User: The target is an RNA-binding protein from Bacteroidota, possibly a single domain of it: MKPQTTKLPPRVVIFPKDVENITGRRGRTARKLLQKIRDALGKSKNDFITVKEFCLFTGIDEELVKDFLHL

The starting binder is a nanobody: QWQLVESGGGLVQAGGSLRLSCTASGFTVSKYPMGWYRQTAGNEREWVAFIYGDGEILYADSVKGRFTISRDNAKNTVYLQMNSLKPEDTAVYYCAAFEILFTLRFHWGQGTPVTVSS

Structure prediction before any mutation:
């Protein structure tokens, strides 16, 4: 049986530290940005924000964000 | 300074169609994420559709296949084409622009009421 070429999924969620690294925003502003996205999508306080959702609401290019998140 | 003005709402029979328009001033619609929300009495606003950049689009499950969001950059206007309307689509429809990256602000229009009668 030939090996399954299953890619590990790219990192699909954004945390406050990622927001800081990508946008140059710090601390409370990074957390507020993610909370605004949750509010816009009707998500709960503990829900994850995906790369796609983050890019949709910030207008930042998804390929740039993905590059930032991969090692 | 940023203003959003919705139009095109009204009374329509179930199965009918309406096209909502949202004309923006103070900013360029192609440079910011734009969307449509709707609200029924006693409930929170719920998102309907988003459009971003070079044609990234997201729809709520309840409207997929019936509603189409689009943008006319020359008119600085975003549209919501609503087909196969149902009574449960009755709501006040709001246009939104998202200046989240720089100011953490949502910008809202005044809303346009849509009533779908059976």
């Amino acid at each position: 049986m030939k090996p399954q070429t299953t890619k590990l999924p790219p990192r699909v969620v954004i945390f406050p530290k990622d927001v800081e690294n990508i946008t140059g925003r710090r601390g409370r502003t990074a957390r507020k940005l993610l909370q605004k996205i949750r509010d816009a999508l009707g998500k709960s306080k503990n829900d994850f924000i995906t790369v796609k959702e983050f890019c949709l609401f910030t207008g930042i290019d998804e390929e740039l964000v993905k590059d930032f998140l991969h090692l | 300074q940023w203003q959003l003005v919705e139009s095109g709402g009204g009374l329509v029979q179930a199965g009918g169609s309406l096209r909502l328009s949202c004309t923006a001033s103070g900013f360029t619609v192609s440079k910011y994420p734009m969307g449509w929300y709707r609200q029924t009495a006693g409930n929170e606003r719920e998102w309907v559709a988003f459009i971003y950049g070079d044609g990234e689009i997201l729809y709520a499950d309840s409207v997929k296949g019936r509603f189409t969001i689009s943008r006319d950059n020359a008119k600085n206007t975003v549209y919501l084409q609503m087909n196969s309307l149902k009574p449960e689509d009755t709501a006040v429809y709001y246009c939104a622009a998202f200046e989240i990256l720089f100011t953490l602000r949502f910008h809202w229009g005044q809303g346009t009421p849509v009533t779908v009668s059976s």

What is the site like?

Model: It is mostly helical. The target offers nonpolar residues such as Leu33, Ala40, Leu41, Leu56 and Phe57, along with charged ones including Arg25, Lys36 and Lys52. All structures and binding effects here come from computation, not measurement. The starting nanobody has no reliable predicted placement on the target, so its contacts are unknown. Numbering runs sequentially along each chain rather than by an antibody scheme.

User: Round one changes the binder's phenylalanine 98 to leucine, in CDR3. What is the expected binding outcome?

Model: Likely impaired relative to the start. Leucine keeps the hydrophobic character but gives up the aromatic ring. Neither version has a dependable pose, so contacts cannot explain the loss.

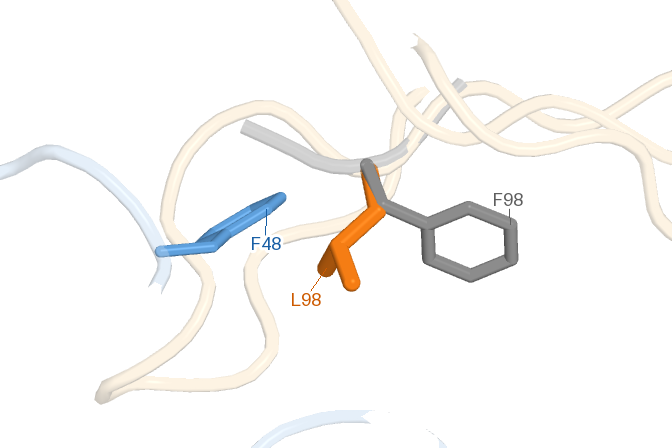
Phenylalanine 98 to leucine, with the old binder overlaid on the new pose: old side chain gray, new one orange and target Phe48 blue. Here and below, any dashes link polar atoms that lie close in one sampled model; the text goes by what most predictions agree on, which may be fewer bonds.

User: What's the likely effect of proline 33 to tryptophan, in CDR1?

Model: Likely a loss in binding against the start. A compact residue becomes a very bulky one, but the placement stays too uncertain to blame a particular clash.

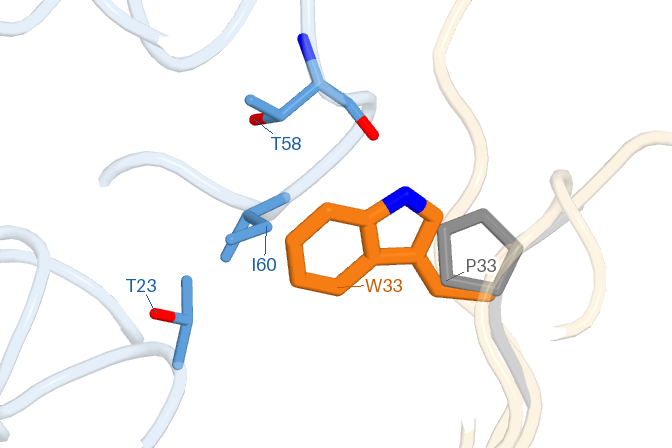
Proline 33 to tryptophan, overlaid on the new pose, with target Thr23, Thr58 and Ile60.

User: Does phenylalanine 98 to isoleucine improve complementarity with the target?

Model: No, predicted binding worsens, and the pose remains unsettled. Like leucine, isoleucine falls short of the starting ring.

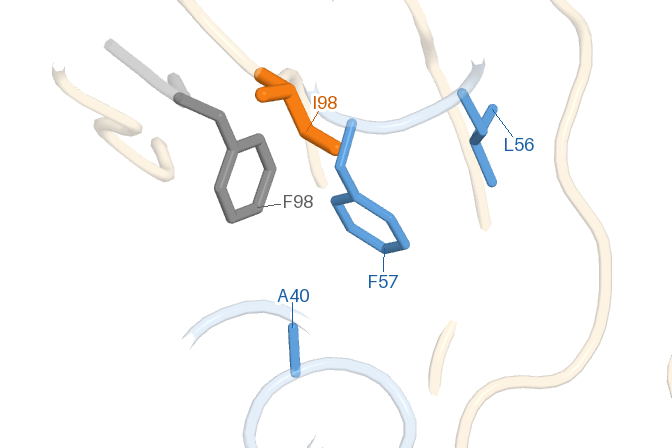
Phenylalanine 98 to isoleucine, with target Ala40, Leu56 and Phe57.

User: How should leucine 104 to tryptophan, in CDR3, compare with the start?

Model: Binding is likely impaired. Tryptophan offers more surface to bury, yet no trustworthy interface emerges to show why it fares worse.

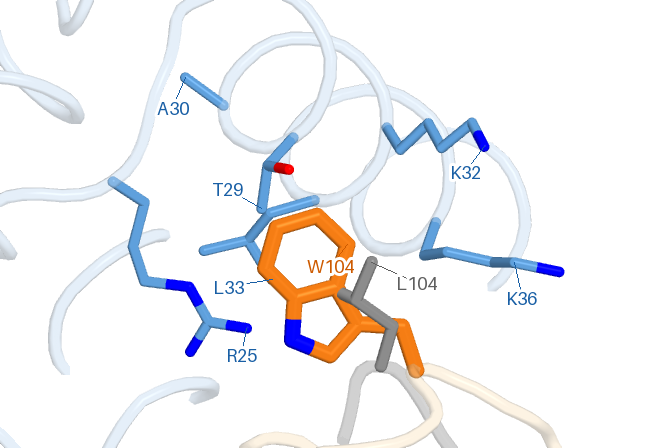
Leucine 104 to tryptophan, with target residues including Arg25, Lys32, Leu33 and Lys36.

User: What is leucine 58 to valine, in the binder's CDR2, likely to do?

Model: Likely weaken binding. The side chain loses just one carbon, and with no settled pose the cause is unclear.

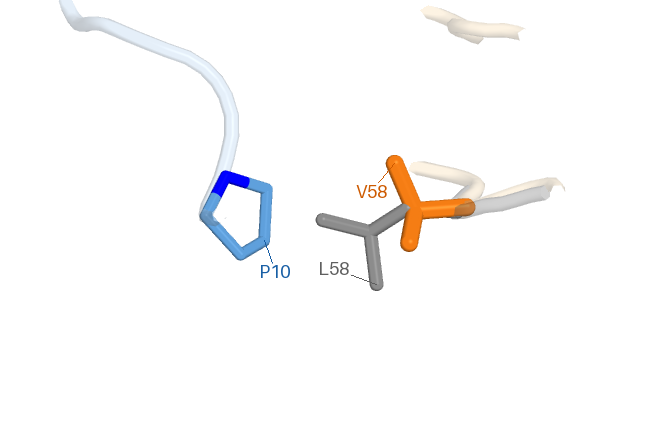
Leucine 58 to valine, overlaid on the new pose, with target Pro10.

User: Does leucine 104 to aspartate give a better fit?

Model: No, modelled binding worsens. Aspartate is costly to bury without a partner, though the uncertain placement leaves open whether that applies here.

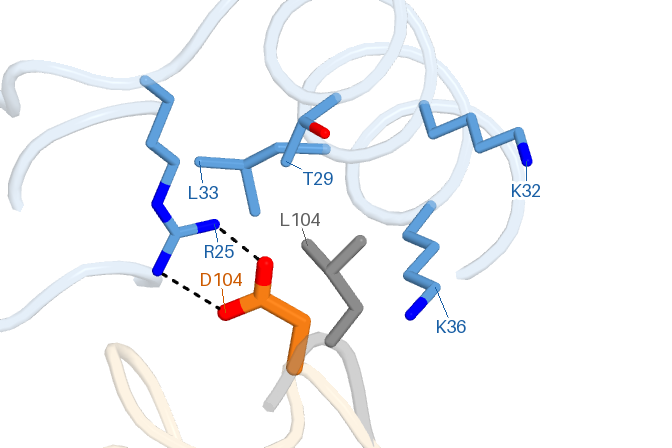
Leucine 104 to aspartate, with target residues including Arg25, Lys32 and Lys36.

User: What outcome is expected for phenylalanine 50 to tryptophan, in CDR2?

Model: Likely weaker binding than the start. The position stays aromatic and grows larger, with no reliable contacts to account for the result.

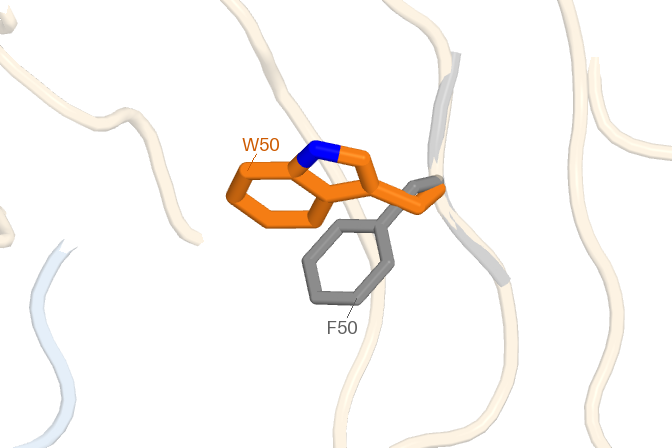
Phenylalanine 50 to tryptophan, overlaid on the new pose, with no target residue near enough to draw.

User: What's the likely effect of isoleucine 100 to asparagine, in CDR3?

Model: Likely a loss in binding. Trading a hydrocarbon for a polar amide may remove useful nonpolar surface, although the pose is still unresolved.

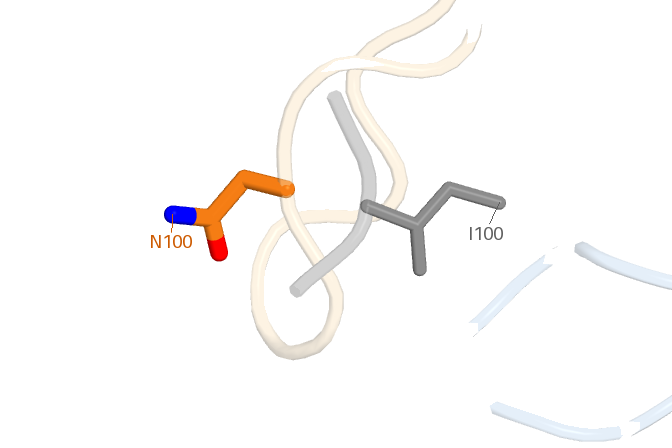
Isoleucine 100 to asparagine, overlaid on the new pose, with no target residue in drawing range.

User: Does phenylalanine 106 to asparagine, also in CDR3, improve the interface?

Model: No, computed binding worsens. A broad ring gives way to a small polar group, and neither can be assigned a partner on the target.

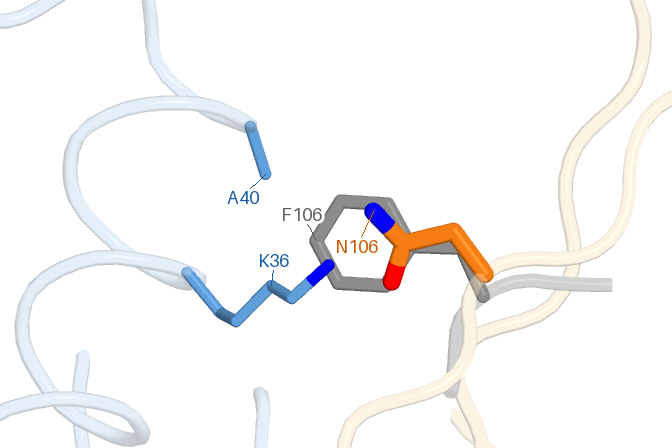
Phenylalanine 106 to asparagine, with target Lys36 and Ala40.

User: Give the expected outcome of phenylalanine 98 to valine.

Model: Likely impaired binding, again without a credible placement. Leucine, isoleucine and valine all trail phenylalanine, suggesting that hydrophobicity alone is insufficient and the ring's size or shape matters.

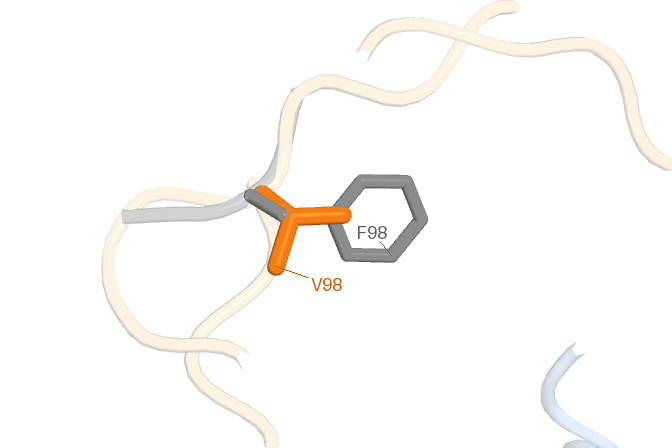
Phenylalanine 98 to valine, overlaid on the new pose, with no target residue close enough to show.

User: What would leucine 104 to lysine likely do?

Model: Likely reduce binding, with the pose still in doubt. Both charges and a large aromatic lose to leucine, so a medium-sized nonpolar side chain may suit this position.

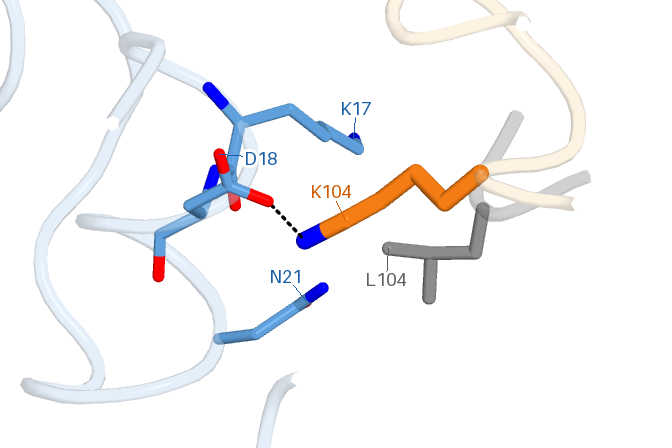
Leucine 104 to lysine, overlaid on the new pose, with target Lys17, Asp18 and Asn21.

User: Does phenylalanine 106 to glutamine improve complementarity?

Model: No, predicted binding worsens and no firm pose appears. Neither amide seems able to stand in for the ring. The start remains the best design so far.

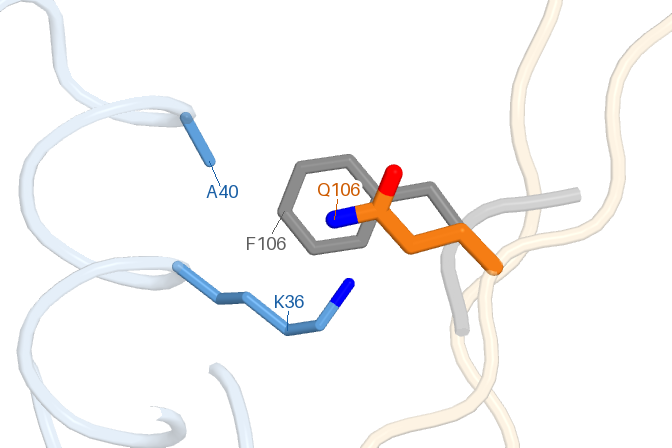
Phenylalanine 106 to glutamine, with target Lys36 and Ala40.

User: How is tyrosine 52 to asparagine, in the binder's CDR2, expected to compare with the start?

Model: Binding is likely much improved, and this becomes the best design so far. The nanobody now has a credible pose, in which its Asn52 rests against target Leu56 and hydrogen bonds to that residue's backbone. Perhaps tyrosine's hydroxyl tip is hard to accommodate here, whereas the amide finds a partner.

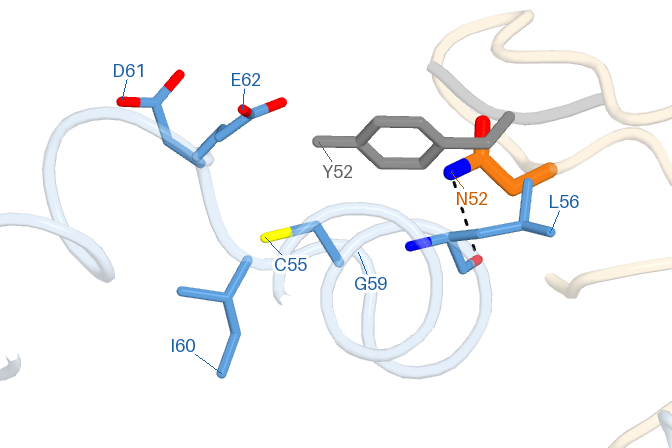
Tyrosine 52 to asparagine, with target residues including Cys55, Leu56 and Glu62.

User: In that design, binder Pro33 touches target Phe57. What's the likely effect of proline 33 to alanine?

Model: Likely a gain in binding, so Ala33 is carried forward with Asn52. Alanine still meets target Phe57, while binder Phe50 loses contact with target Ala40, and binder Ile100 with target Lys36. Those changes do not explain the gain. Possibly alanine keeps the position small while freeing the loop from proline's backbone constraint.

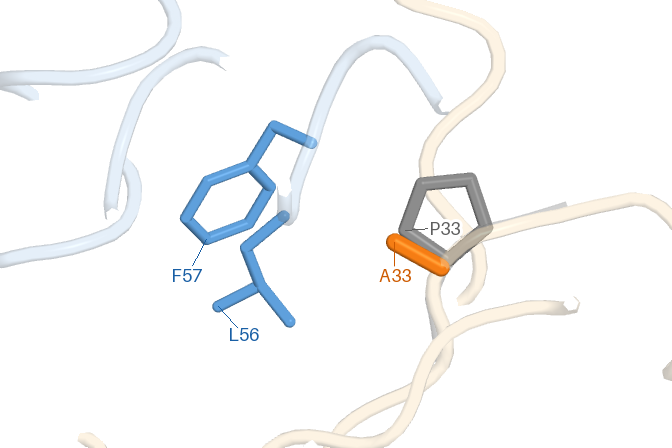
Proline 33 to alanine, with target Leu56 and Phe57.

User: Binder Asn52 contacts target Leu56 and bonds to its backbone. Does asparagine 52 to glutamate improve the fit?

Model: No, predicted binding is far worse than for the best design so far, and the pose becomes unreliable. Glutamate's side chain cannot donate a hydrogen bond as the amide can, and its charge may be poorly tolerated beside a leucine. Asn52 stays.

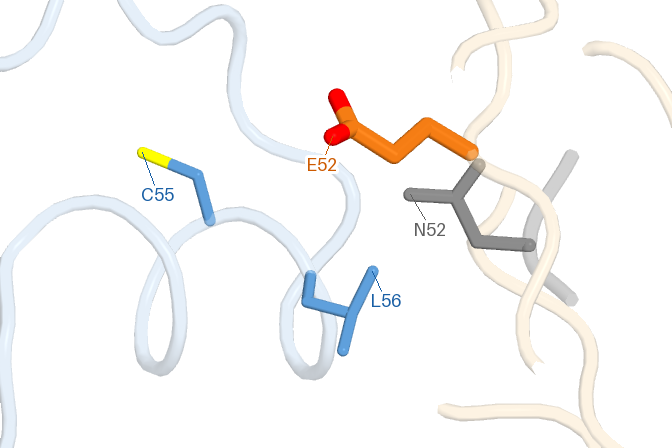
Asparagine 52 to glutamate, with target Cys55 and Leu56.

User: Binder Ala33 sits against target Phe57. What is the expected outcome of alanine 33 to arginine?

Model: Likely severely impaired binding, so alanine is retained. The nanobody can no longer be placed with confidence. A long, charged side chain probably lacks room here, which would also fit the earlier loss with tryptophan.

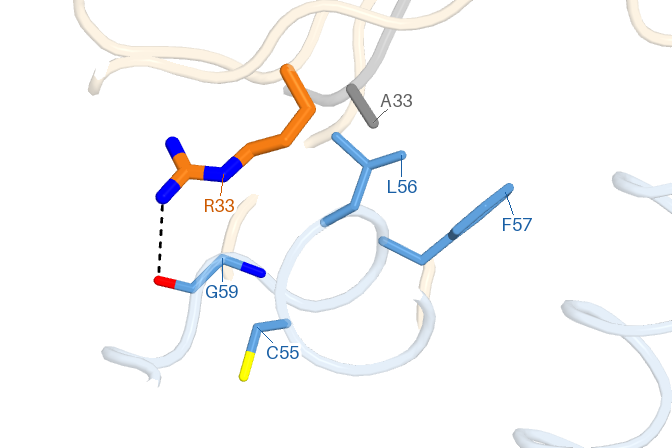
Alanine 33 to arginine, with target Cys55, Leu56, Phe57 and Gly59.

User: This round changes asparagine 52 to phenylalanine, replacing the amide that bonds to target Leu56. What's the likely effect?

Model: Likely a gain in binding, making Phe52 with Ala33 the best design so far. The hydrogen bond goes, but the ring lies against both Leu56 and Phe57 of the target. Binder Glu56 is no longer near the like charge of target Glu62, forms a salt bridge with target Lys52 and touches target Leu56. Binder Phe50 and Leu58 lose their contacts with that leucine.

Nonpolar packing and better charge pairing plausibly outweigh the losses. Phenylalanine is tyrosine without the hydroxyl, so that group looks a likelier obstacle than the ring, although the tyrosine design also differs by having Pro33.

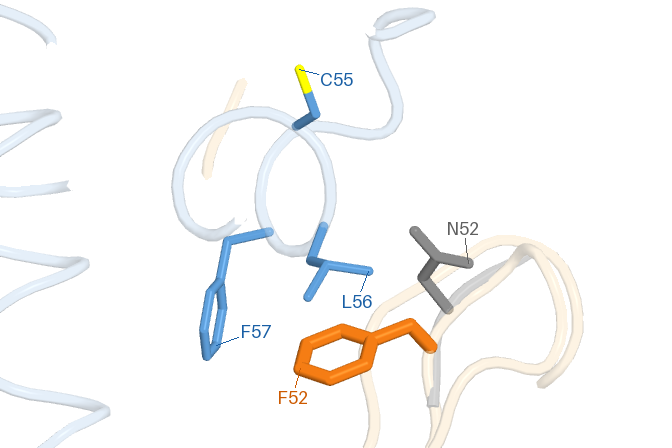
Asparagine 52 to phenylalanine, with target Cys55, Leu56 and Phe57.

User: In CDR3, Leu101 nestles against target Thr58 and Ile60, and its backbone hydrogen bonds to target Arg25. Does leucine 101 to phenylalanine improve complementarity?

Model: No, modelled binding worsens, so leucine stays. Phenylalanine keeps those interactions and also reaches target Thr23, so the contacts alone do not account for the drop. The rigid ring may fit less comfortably than a branched chain.

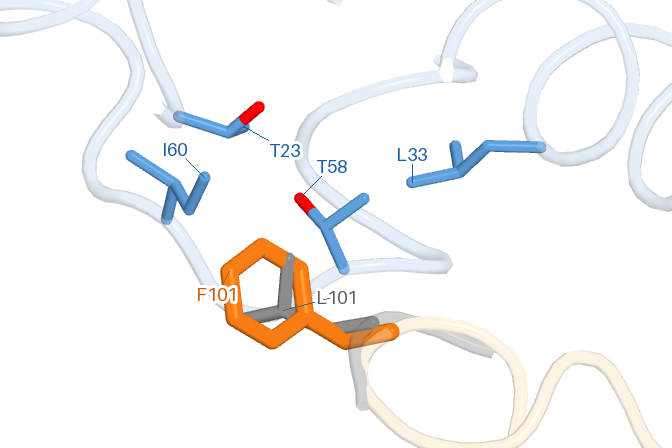
Leucine 101 to phenylalanine, with target Thr23, Leu33, Thr58 and Ile60.

User: With Leu101 still against target Thr58 and Ile60, what outcome is expected for leucine 101 to arginine?

Model: Likely impaired binding relative to the best design so far. The backbone hydrogen bond to target Arg25 survives, but the packing against Thr58 and Ile60 disappears. All three residues tried here make that bond, so leucine's advantage probably lies in its nonpolar shape.

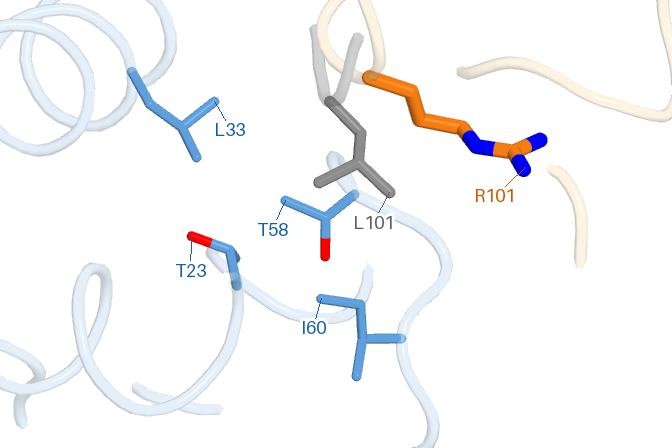
Leucine 101 to arginine, with target Thr23, Leu33, Thr58 and Ile60.

User: Which design comes out best overall?

Model: The one with two substitutions from the start, proline 33 to alanine and tyrosine 52 to phenylalanine. It is predicted to bind far better than the start, with a confidently modelled interface.

Its sequence is: QWQLVESGGGLVQAGGSLRLSCTASGFTVSKYAMGWYRQTAGNEREWVAFIFGDGEILYADSVKGRFTISRDNAKNTVYLQMNSLKPEDTAVYYCAAFEILFTLRFHWGQGTPVTVSS

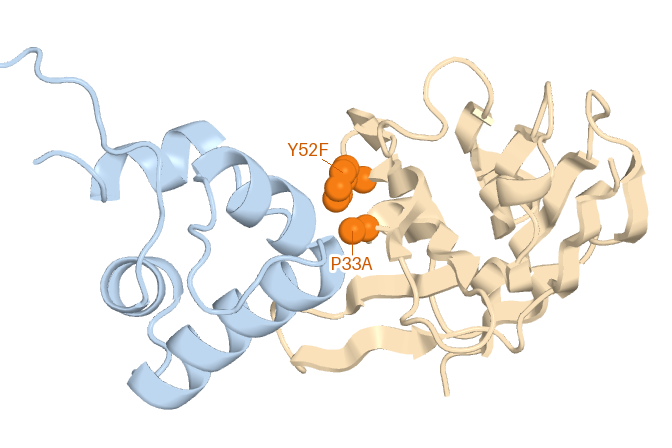
The whole final complex, with the target pale blue, the binder pale orange and side chains that differ from the start as orange spheres.

User: What does this target want from a binder?

Model: The predictions favor close nonpolar packing around target Leu56 and Phe57. On the binder, that means a small Ala33 and an aromatic Phe52, joined at target Phe57 by the rings of Phe50 and Phe98. Beside them, the acidic binder Glu56 pairs with target Lys52.

In CDR3 they favor hydrophobic side chains of the right size. In the final model, Ile100 meets target Leu33 and Lys36, Leu101 meets target Thr58 and Ile60, Leu104 meets target Lys32 and Leu33, and Phe106 covers target Lys36, Asp39 and Ala40. Hydrogen bonds link the binder's framework Tyr37 and Trp47 to the backbones of target Ala40 and Leu41, respectively, and the Leu101 backbone to target Arg25.

The predictions argue most strongly against arginine at binder position 33 and glutamate or tyrosine at 52, and also against phenylalanine or arginine at 101. With less certainty, because those poses are unresolved, they disfavor tryptophan at 33, 50 or 104, valine at 58, aliphatic replacements at 98, amides at 100 or 106, and either charge at 104.